# Binding the T58–E64 strand and the F77–Y78 corner of a DUF2513 protein

## The sequences and the site

The target was a DUF2513 domain-containing protein from Macrococcus, or possibly one domain of it. The binder was a minibinder of 85 residues.

Target sequence: MELNRELLIFILQTINLHQSNQLSLEQLKTLTVNQFSNVSEELFISHFNHLSDKCYLTYHNTLEGNDRYIYDLGLTFYGATALRQHISNRQFK

Starting binder sequence: SEEEEEEFLESAVRKFKRAKERLSKKPGLYTELFIAVAPGSRAVIVITATEDGKLLFELAEEKPSSEEAKKRLKKLKEILKEILK

Predicted starting complex, target first:
């Protein structure tokens, strides 16, 4: 799966803006598809998982039967640092 | 660094307290708390609400493990035990 930098940055920015309001994964998905007309659920999830695997994200994952509920999304220290570096590079280019 | 460790502990405690609040209303459920403990290292803490209304926690994953990560997790566990008293 090829990664889209703009999508990764948008996800980080959106979590950063909403993390004090206990943002859920479903809310993040909705905001993301509203911003990107060609983002499938599979592409969104793959990018979310990439950021989680980088240890940029913190959240709760509650399992109810076969359903997964991810909520209270936030950036870790490392995710916030990565976002700041991305914004700084963009401003100079 | 001391600032990085303090931010880790404060963030993890805040997340834990939010999970505690949510689970106190839903006995028999559990949640997995994903946190970063060091550069490129995460932990998963399982928080369980027992039928009698008590909360338990355990470390389910630490990946990759490091001496710094273990030290930070030990401090966190001590804090979480105090919160649950």

Structures and outcomes alike were computed, not measured: each verdict on binding is a prediction that rests on scoring a modelled interface. Whether any of these designs binds in reality is unknown.

The site on the target centers on the strand from T58 to E64. Beside it lie Y71 and the loop that includes D72 and L75, then the helix residues F77 and Y78. S52, D53 and C55 form another edge.

In the starting model, two parts of the binder did most of the work. Strand 1 ran alongside the target's strand in the opposite direction, so that the binder's L29 lay near the target's E64 and the binder's F34 near the target's Y59. Helix 1 crossed next to it, with E4 and E7 at F77, K15 and R18 at D72, and R22 at Y71. A loop after strand 1 placed A36 and P39 against Y78 and R42 beside D53.

## Helix 1, the A36 loop and strand 3

The first round was R18K, a replacement in the middle of helix 1. R18 lay against the target's D72 and formed a salt bridge with it. As far as binding the target goes, R18K was predicted to be detrimental, and R18 stayed. K18 still lay against D72 and kept the salt bridge, so the listed contacts do not explain the loss. Arginine's larger charged group may suit the spot better, but that is only an inference.

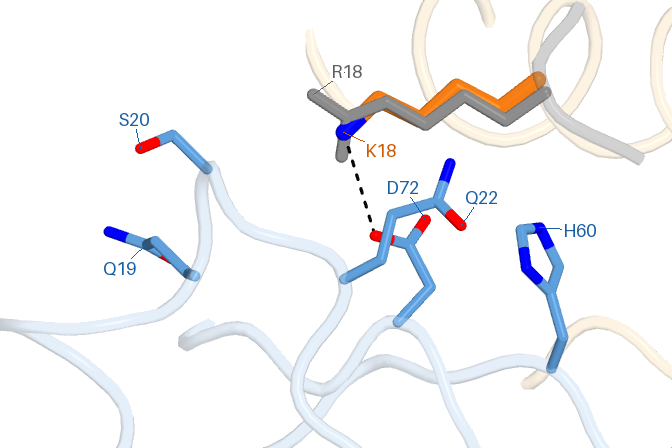
Close-up of R18K, with the old side chain gray, the new one orange and the target's Q19, S20, Q22, H60 and D72 in blue. Each close-up shows one of several predicted models, with close polar atoms joined by dashes; the text goes by what most predictions agree on, which may be fewer bonds.

The next round moved to the loop after strand 1 with A36V. A36 is a small residue that sat against the target's T76 and Y78. From what the model says, A36V likely diminished binding, so the starting design remained the best design so far. V36 kept both neighbors and added C55, so the prediction worsened despite an extra contact. One plausible reason is that the bulkier side chain crowded a close-fitting spot.

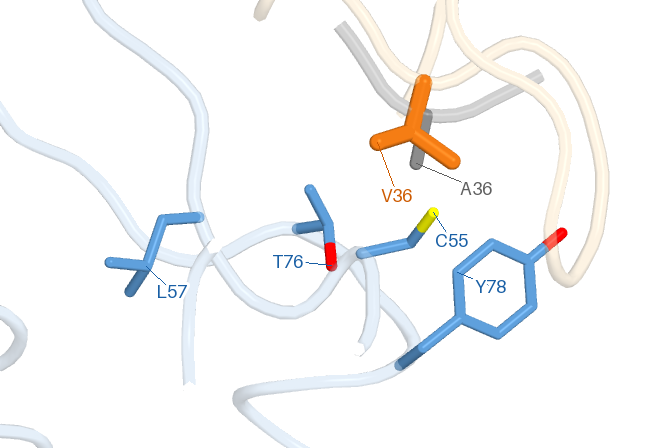
Close-up of A36V, with the target's C55, L57, T76 and Y78 drawn.

E61L came next, on strand 3 of the binder, where E61 had no steady contact with the target. The predicted binding verdict for E61L in the binder was steady, and the replacement was not carried forward. L61 did not touch the target either. Elsewhere, the binder's R42 gained hydrogen bonds to S52, while R22 lost its hydrogen bond to Y71. The likely reason for the flat result is that position 61 lies away from the interface.

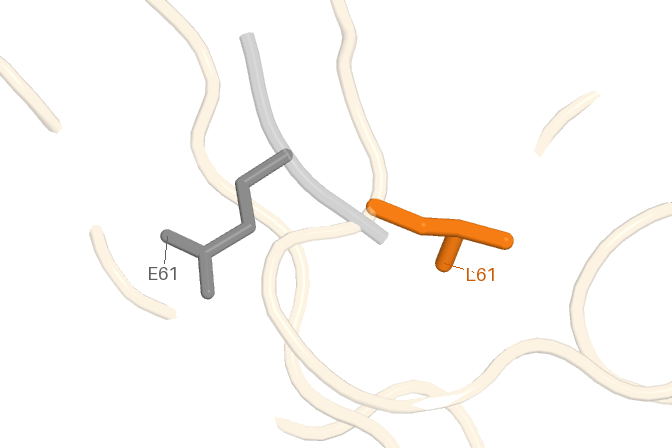
Close-up of E61L, with no target residue close enough to be drawn.

## Strand 1 and the helix beside it

F34N changed a residue near the end of strand 1. F34 packed its aromatic ring on the target's Y59 and N61, while its backbone hydrogen-bonded to T58 and to the backbone of Y59. The predicted effect of F34N on affinity was detrimental, and F34 was kept. N34 held both backbone bonds and still met Y59, but it lost the packing on N61. The binder's R22 also lost its bond to Y71, and E32 lost one to N61. A small polar side chain probably covers this patch less well than an aromatic ring.

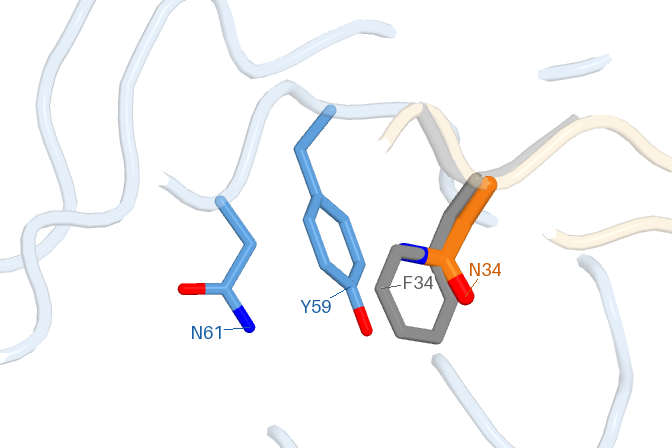
Close-up of F34N, with the target's Y59 and N61 drawn.

S11Q returned to helix 1, where the short S11 made no steady contact with the target. As far as predicted binding goes, S11Q was beneficial, and it became the best design so far. Q11 packed on the target's T58, and its side chain hydrogen-bonded to the backbone of L75. The likely reason is length: glutamine is polar like serine but reaches further.

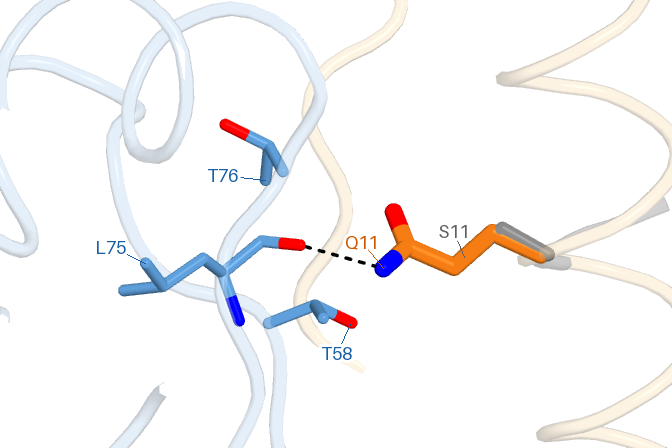
Close-up of S11Q, with the target's T58, L75 and T76 drawn.

With Q11 in place, the following round tried F34P. F34 still packed on Y59 and N61 and still made its two backbone hydrogen bonds. From what the model says, F34P likely diminished binding, and F34 stayed again. P34 kept the backbone bond to T58 and some packing on Y59, but lost the backbone pairing with Y59 and the packing on N61. E32 also lost its side-chain bond to N61. Gains elsewhere, a Y30 backbone bond to L63 and R42 packing on C55, did not make up for this in the prediction. Proline is less able than other residues to hydrogen-bond through its backbone, which probably hurts in a paired strand.

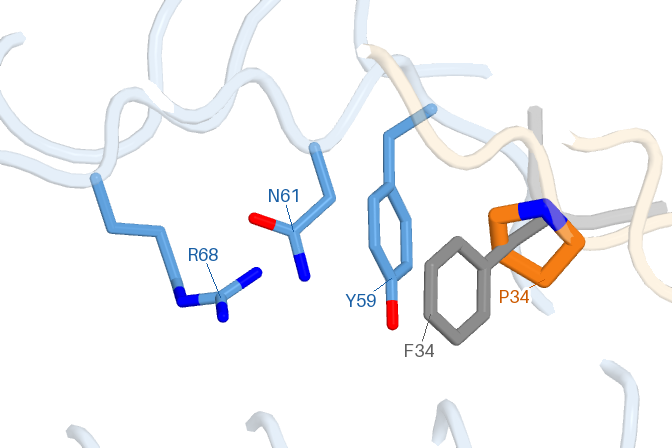
Close-up of F34P, with the target's Y59, N61 and R68 drawn.

T31K fell in the middle of strand 1. The T31 side chain hydrogen-bonded to the backbone of the target's N61 and to T62. The predicted binding verdict for T31K was much worse, a large drop, and T31 was retained. K31 still bonded to T62 and added Y71, but gave up the bond to N61, and F34 lost its packing on N61. The binder's E3 and K15 picked up packing on F77 and H60, and R42 gained a bond to the backbone of S52. A long, charged side chain is probably a poor substitute for a short polar one here, particularly as K31 found no acidic partner in the model.

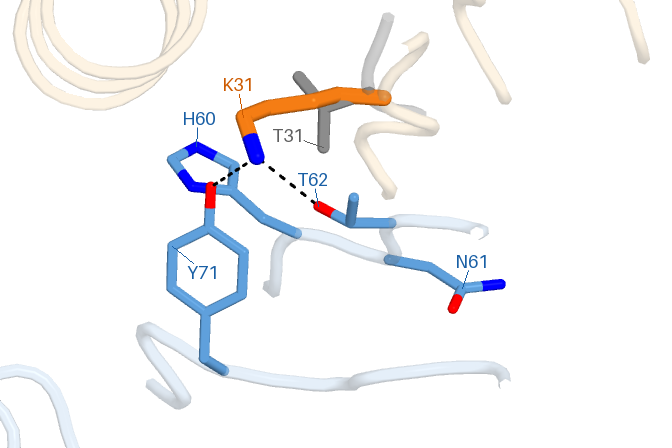
Close-up of T31K, with the target's H60, N61, T62 and Y71 drawn.

## The F77 contact and the A36 loop

E7L tested the face of helix 1 that meets the target's F77, where E7 was already packed. The predicted effect of E7L on affinity was essentially none, and E7 was kept. L7 packed on F77 too, and the backbone of Y30 gained a hydrogen bond to T62. Since both side chains covered the same ring, the charge at position 7 appears to matter little.

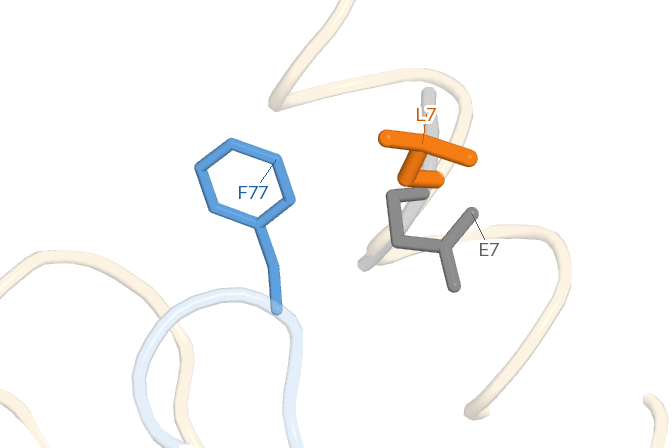
Close-up of E7L, with the target's F77 drawn.

A36Y went back to the loop, again replacing the alanine that rested on T76 and Y78. As far as binding the target goes, A36Y was predicted to be detrimental, so A36 remained. Y36 bonded to the backbone of S52 and packed on C55, L57 and T76, but no longer on Y78. Nearby, V37 and A38 took up contacts with Y78, while K15 lost its packing on D72 and E32 its side-chain bond to N61. As with V36, new contacts came with a worse prediction, which again points to excess bulk.

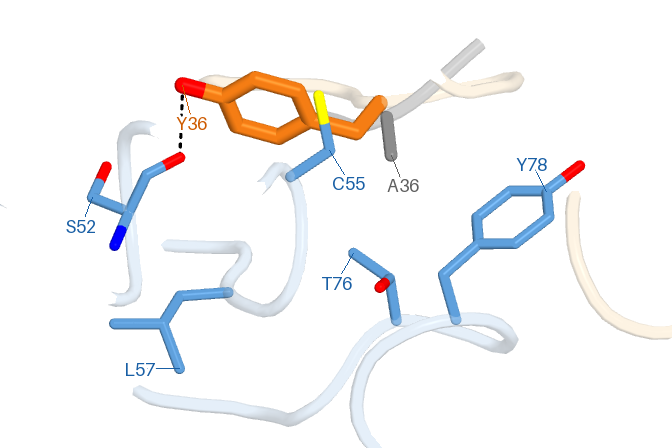
Close-up of A36Y, with the target's S52, C55, L57, T76 and Y78 drawn.

## The outer half of strand 1

Y30E replaced a residue that grazed the target's T62 and L63 without settling firmly on either. From what the model says, Y30E likely enhanced binding, and the design with Q11 and E30 became the best design so far. E30 grazed the same two residues just as lightly. The contacts therefore do not explain the gain.

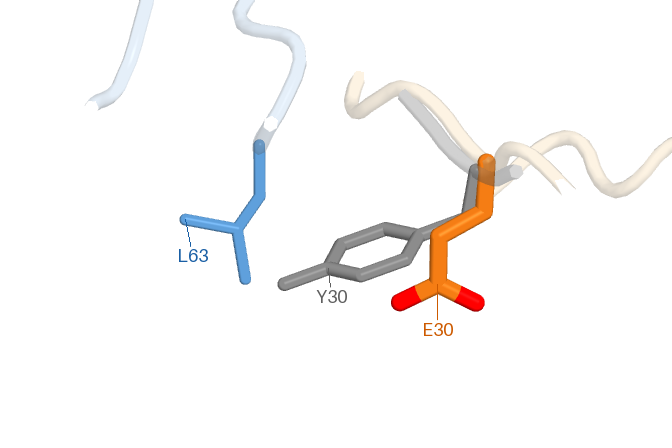
Close-up of Y30E, with the target's L63 drawn.

F34P was then tried again, this time with both Q11 and E30 present. F34 had the same packing and backbone bonds as before. The predicted binding verdict for F34P was worse, and F34 stayed. P34 again lost the backbone pairing with Y59 and the packing on N61, and R18 lost its packing on Q22. R42 gained contacts with S52 and C55. The repeat supports the earlier inference that proline disrupts the strand pairing.

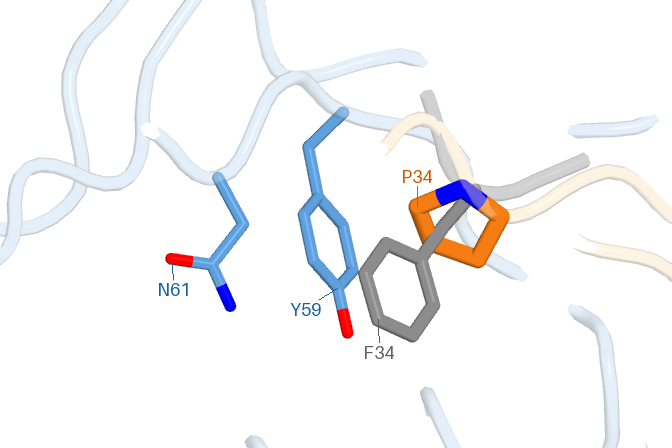
Close-up of F34P in the later background, with the target's Y59 and N61 drawn.

L29R changed the first residue of strand 1, where L29 only skimmed the target's L63 and E64. The predicted effect of L29R on affinity was close to none, and L29 was kept. R29 formed a salt bridge with E64, as opposite charges would allow, and E30 gained a backbone bond to T62. However, K15 lost its packing on D72 and T31 its bond to T62, which may have offset the gain.

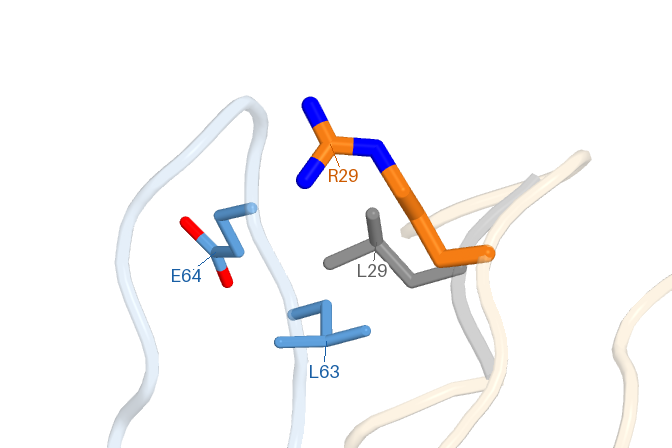
Close-up of L29R, with the target's L63 and E64 drawn.

E30D kept the negative charge at position 30 but shortened the side chain. E30 made only light contact with T62 and L63. As far as predicted binding goes, E30D was detrimental, and E30 was retained. D30 touched the same residues equally lightly, so the contacts do not account for the loss. It does suggest that negative charge alone is not enough at this position.

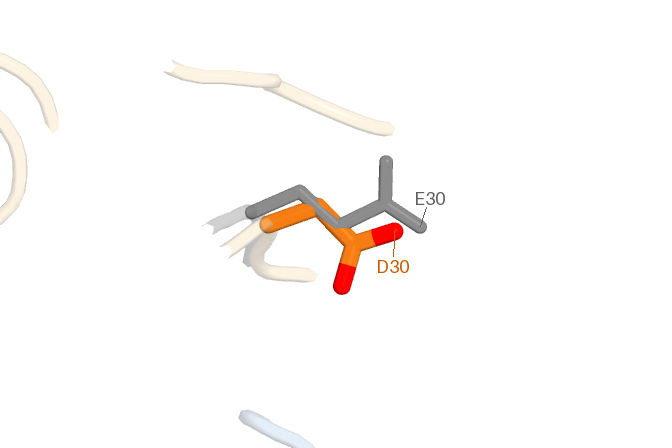
Close-up of E30D, with no target residue close enough to be drawn.

## The K26 loop

K26S concerned the loop between helix 1 and strand 1, where K26 formed a salt bridge with the target's E64. From what the model says, K26S likely diminished binding, and K26 stayed. S26 made no steady contact with the target. Serine is short and uncharged, so the loss of the salt bridge is the likely cause.

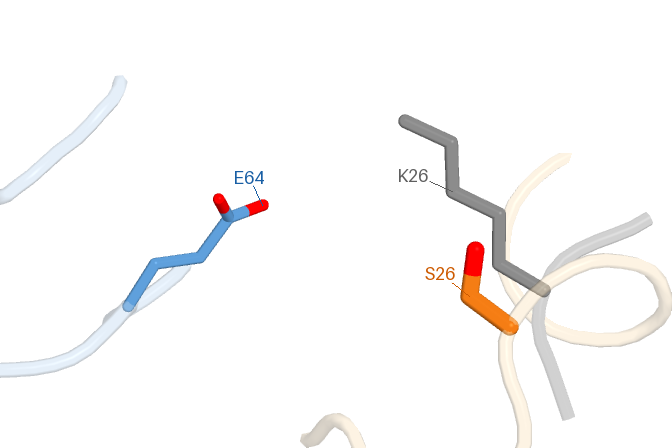
Close-up of K26S, with the target's E64 drawn.

K26M, at the same position, replaced the charged chain with a long but uncharged one. K26 still paired with E64 in the best design so far. The predicted binding verdict for K26M was worse, and the lysine was kept. M26 only brushed E64, and R18 lost its packing on Q22, although R42 gained hydrogen bonds to S52. Together with K26S, this suggests that the positive charge matters here, not just the length.

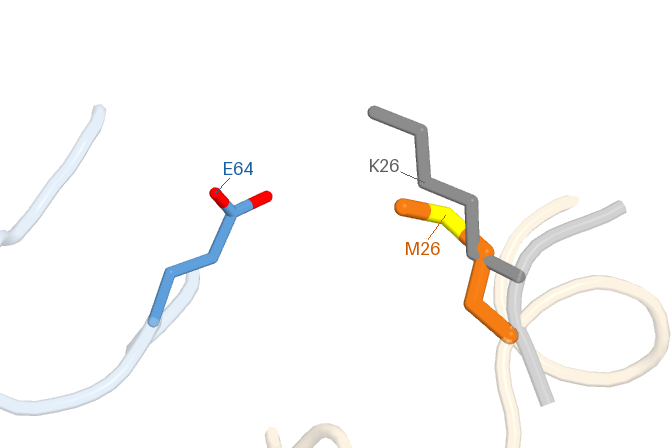
Close-up of K26M, with the target's E64 drawn.

## The start of helix 1

E4D shortened an acidic side chain that packed on the target's F77 and Y78 and hydrogen-bonded to Y78. The predicted effect of E4D on affinity was neutral, and E4 was kept. D4 made all the same contacts, and A36 gained packing on C55. Either acid seems able to serve Y78.

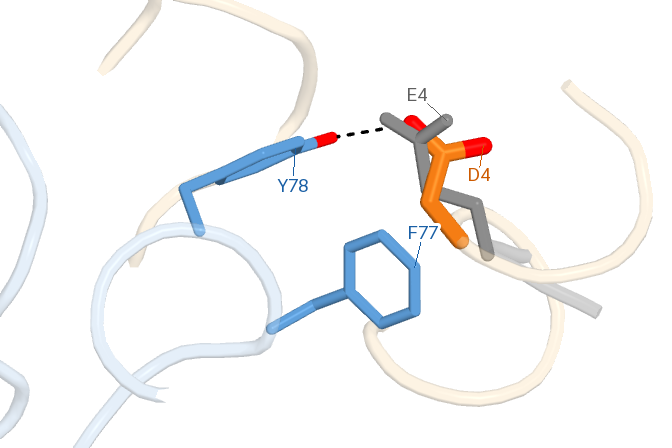
Close-up of E4D, with the target's F77 and Y78 drawn.

F8I swapped one hydrophobic residue for another on helix 1, where F8 had no steady contact with the target. As far as binding the target goes, F8I was predicted to be beneficial, and it became the best design so far. I8 packed on both F77 and Y78. In addition, R22 gained a salt bridge with E64 and R42 gained bonds to S52, while Q11 lost its packing on T58. Both residues are hydrophobic, so the smaller size and different shape of isoleucine probably let it settle against the two rings.

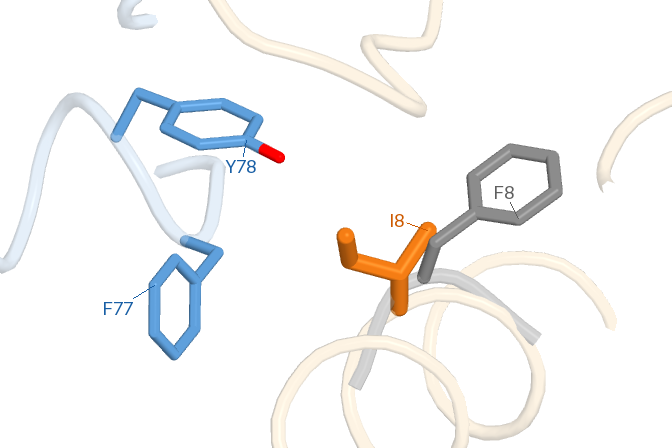
Close-up of F8I, with the target's F77 and Y78 drawn.

## The final design

The overall best design carried S11Q, Y30E and F8I. It was predicted to bind far better than the start, with a confidently modelled interface.

Final binder sequence: SEEEEEEILEQAVRKFKRAKERLSKKPGLETELFIAVAPGSRAVIVITATEDGKLLFELAEEKPSSEEAKKRLKKLKEILKEILK

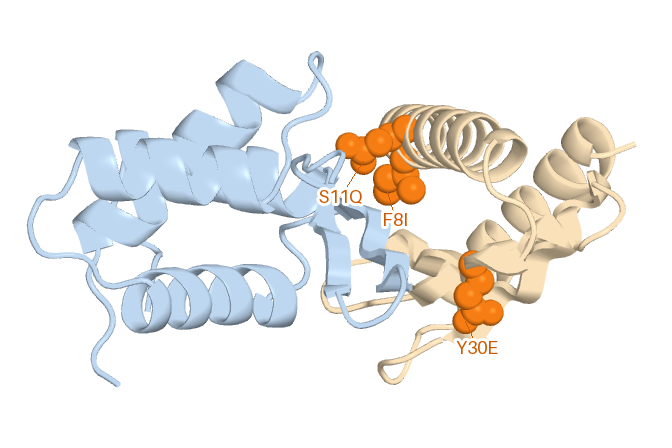
The whole final complex, target pale blue and binder pale orange, with the side chains that differ from the start as orange spheres.

## What this target wants from a binder

The predictions favor a strand laid against the target's T58–E64 strand, with its backbone pairing intact. Position 34 carries much of this: an aromatic side chain was preferred over asparagine, and over proline in two backgrounds. Position 31 favors a short polar residue that can reach the backbone of N61, and lysine there is best avoided. At position 30, glutamate was preferred to both tyrosine and aspartate, for reasons the contacts leave open. Position 29 accepted leucine or arginine equally.

On helix 1, the predictions favor isoleucine at position 8, against F77 and Y78, and glutamine at position 11, long enough to reach the backbone of L75. Positions 4 and 7 also meet this corner but were tolerant: aspartate matched glutamate at 4, and leucine matched it at 7.

The target's acidic residues call for positive charge. Lysine at 26, facing E64, was preferred to serine and methionine, and arginine at 18, facing D72, was preferred even to lysine. K15 also pairs with D72 in the final model, though no replacement tested it.

The loop at position 36 favors a small residue. Valine and tyrosine both gained contacts and were still predicted to be worse, a reminder that more contacts do not guarantee a better interface. Position 61, away from the target, offered no predicted gain when changed to leucine.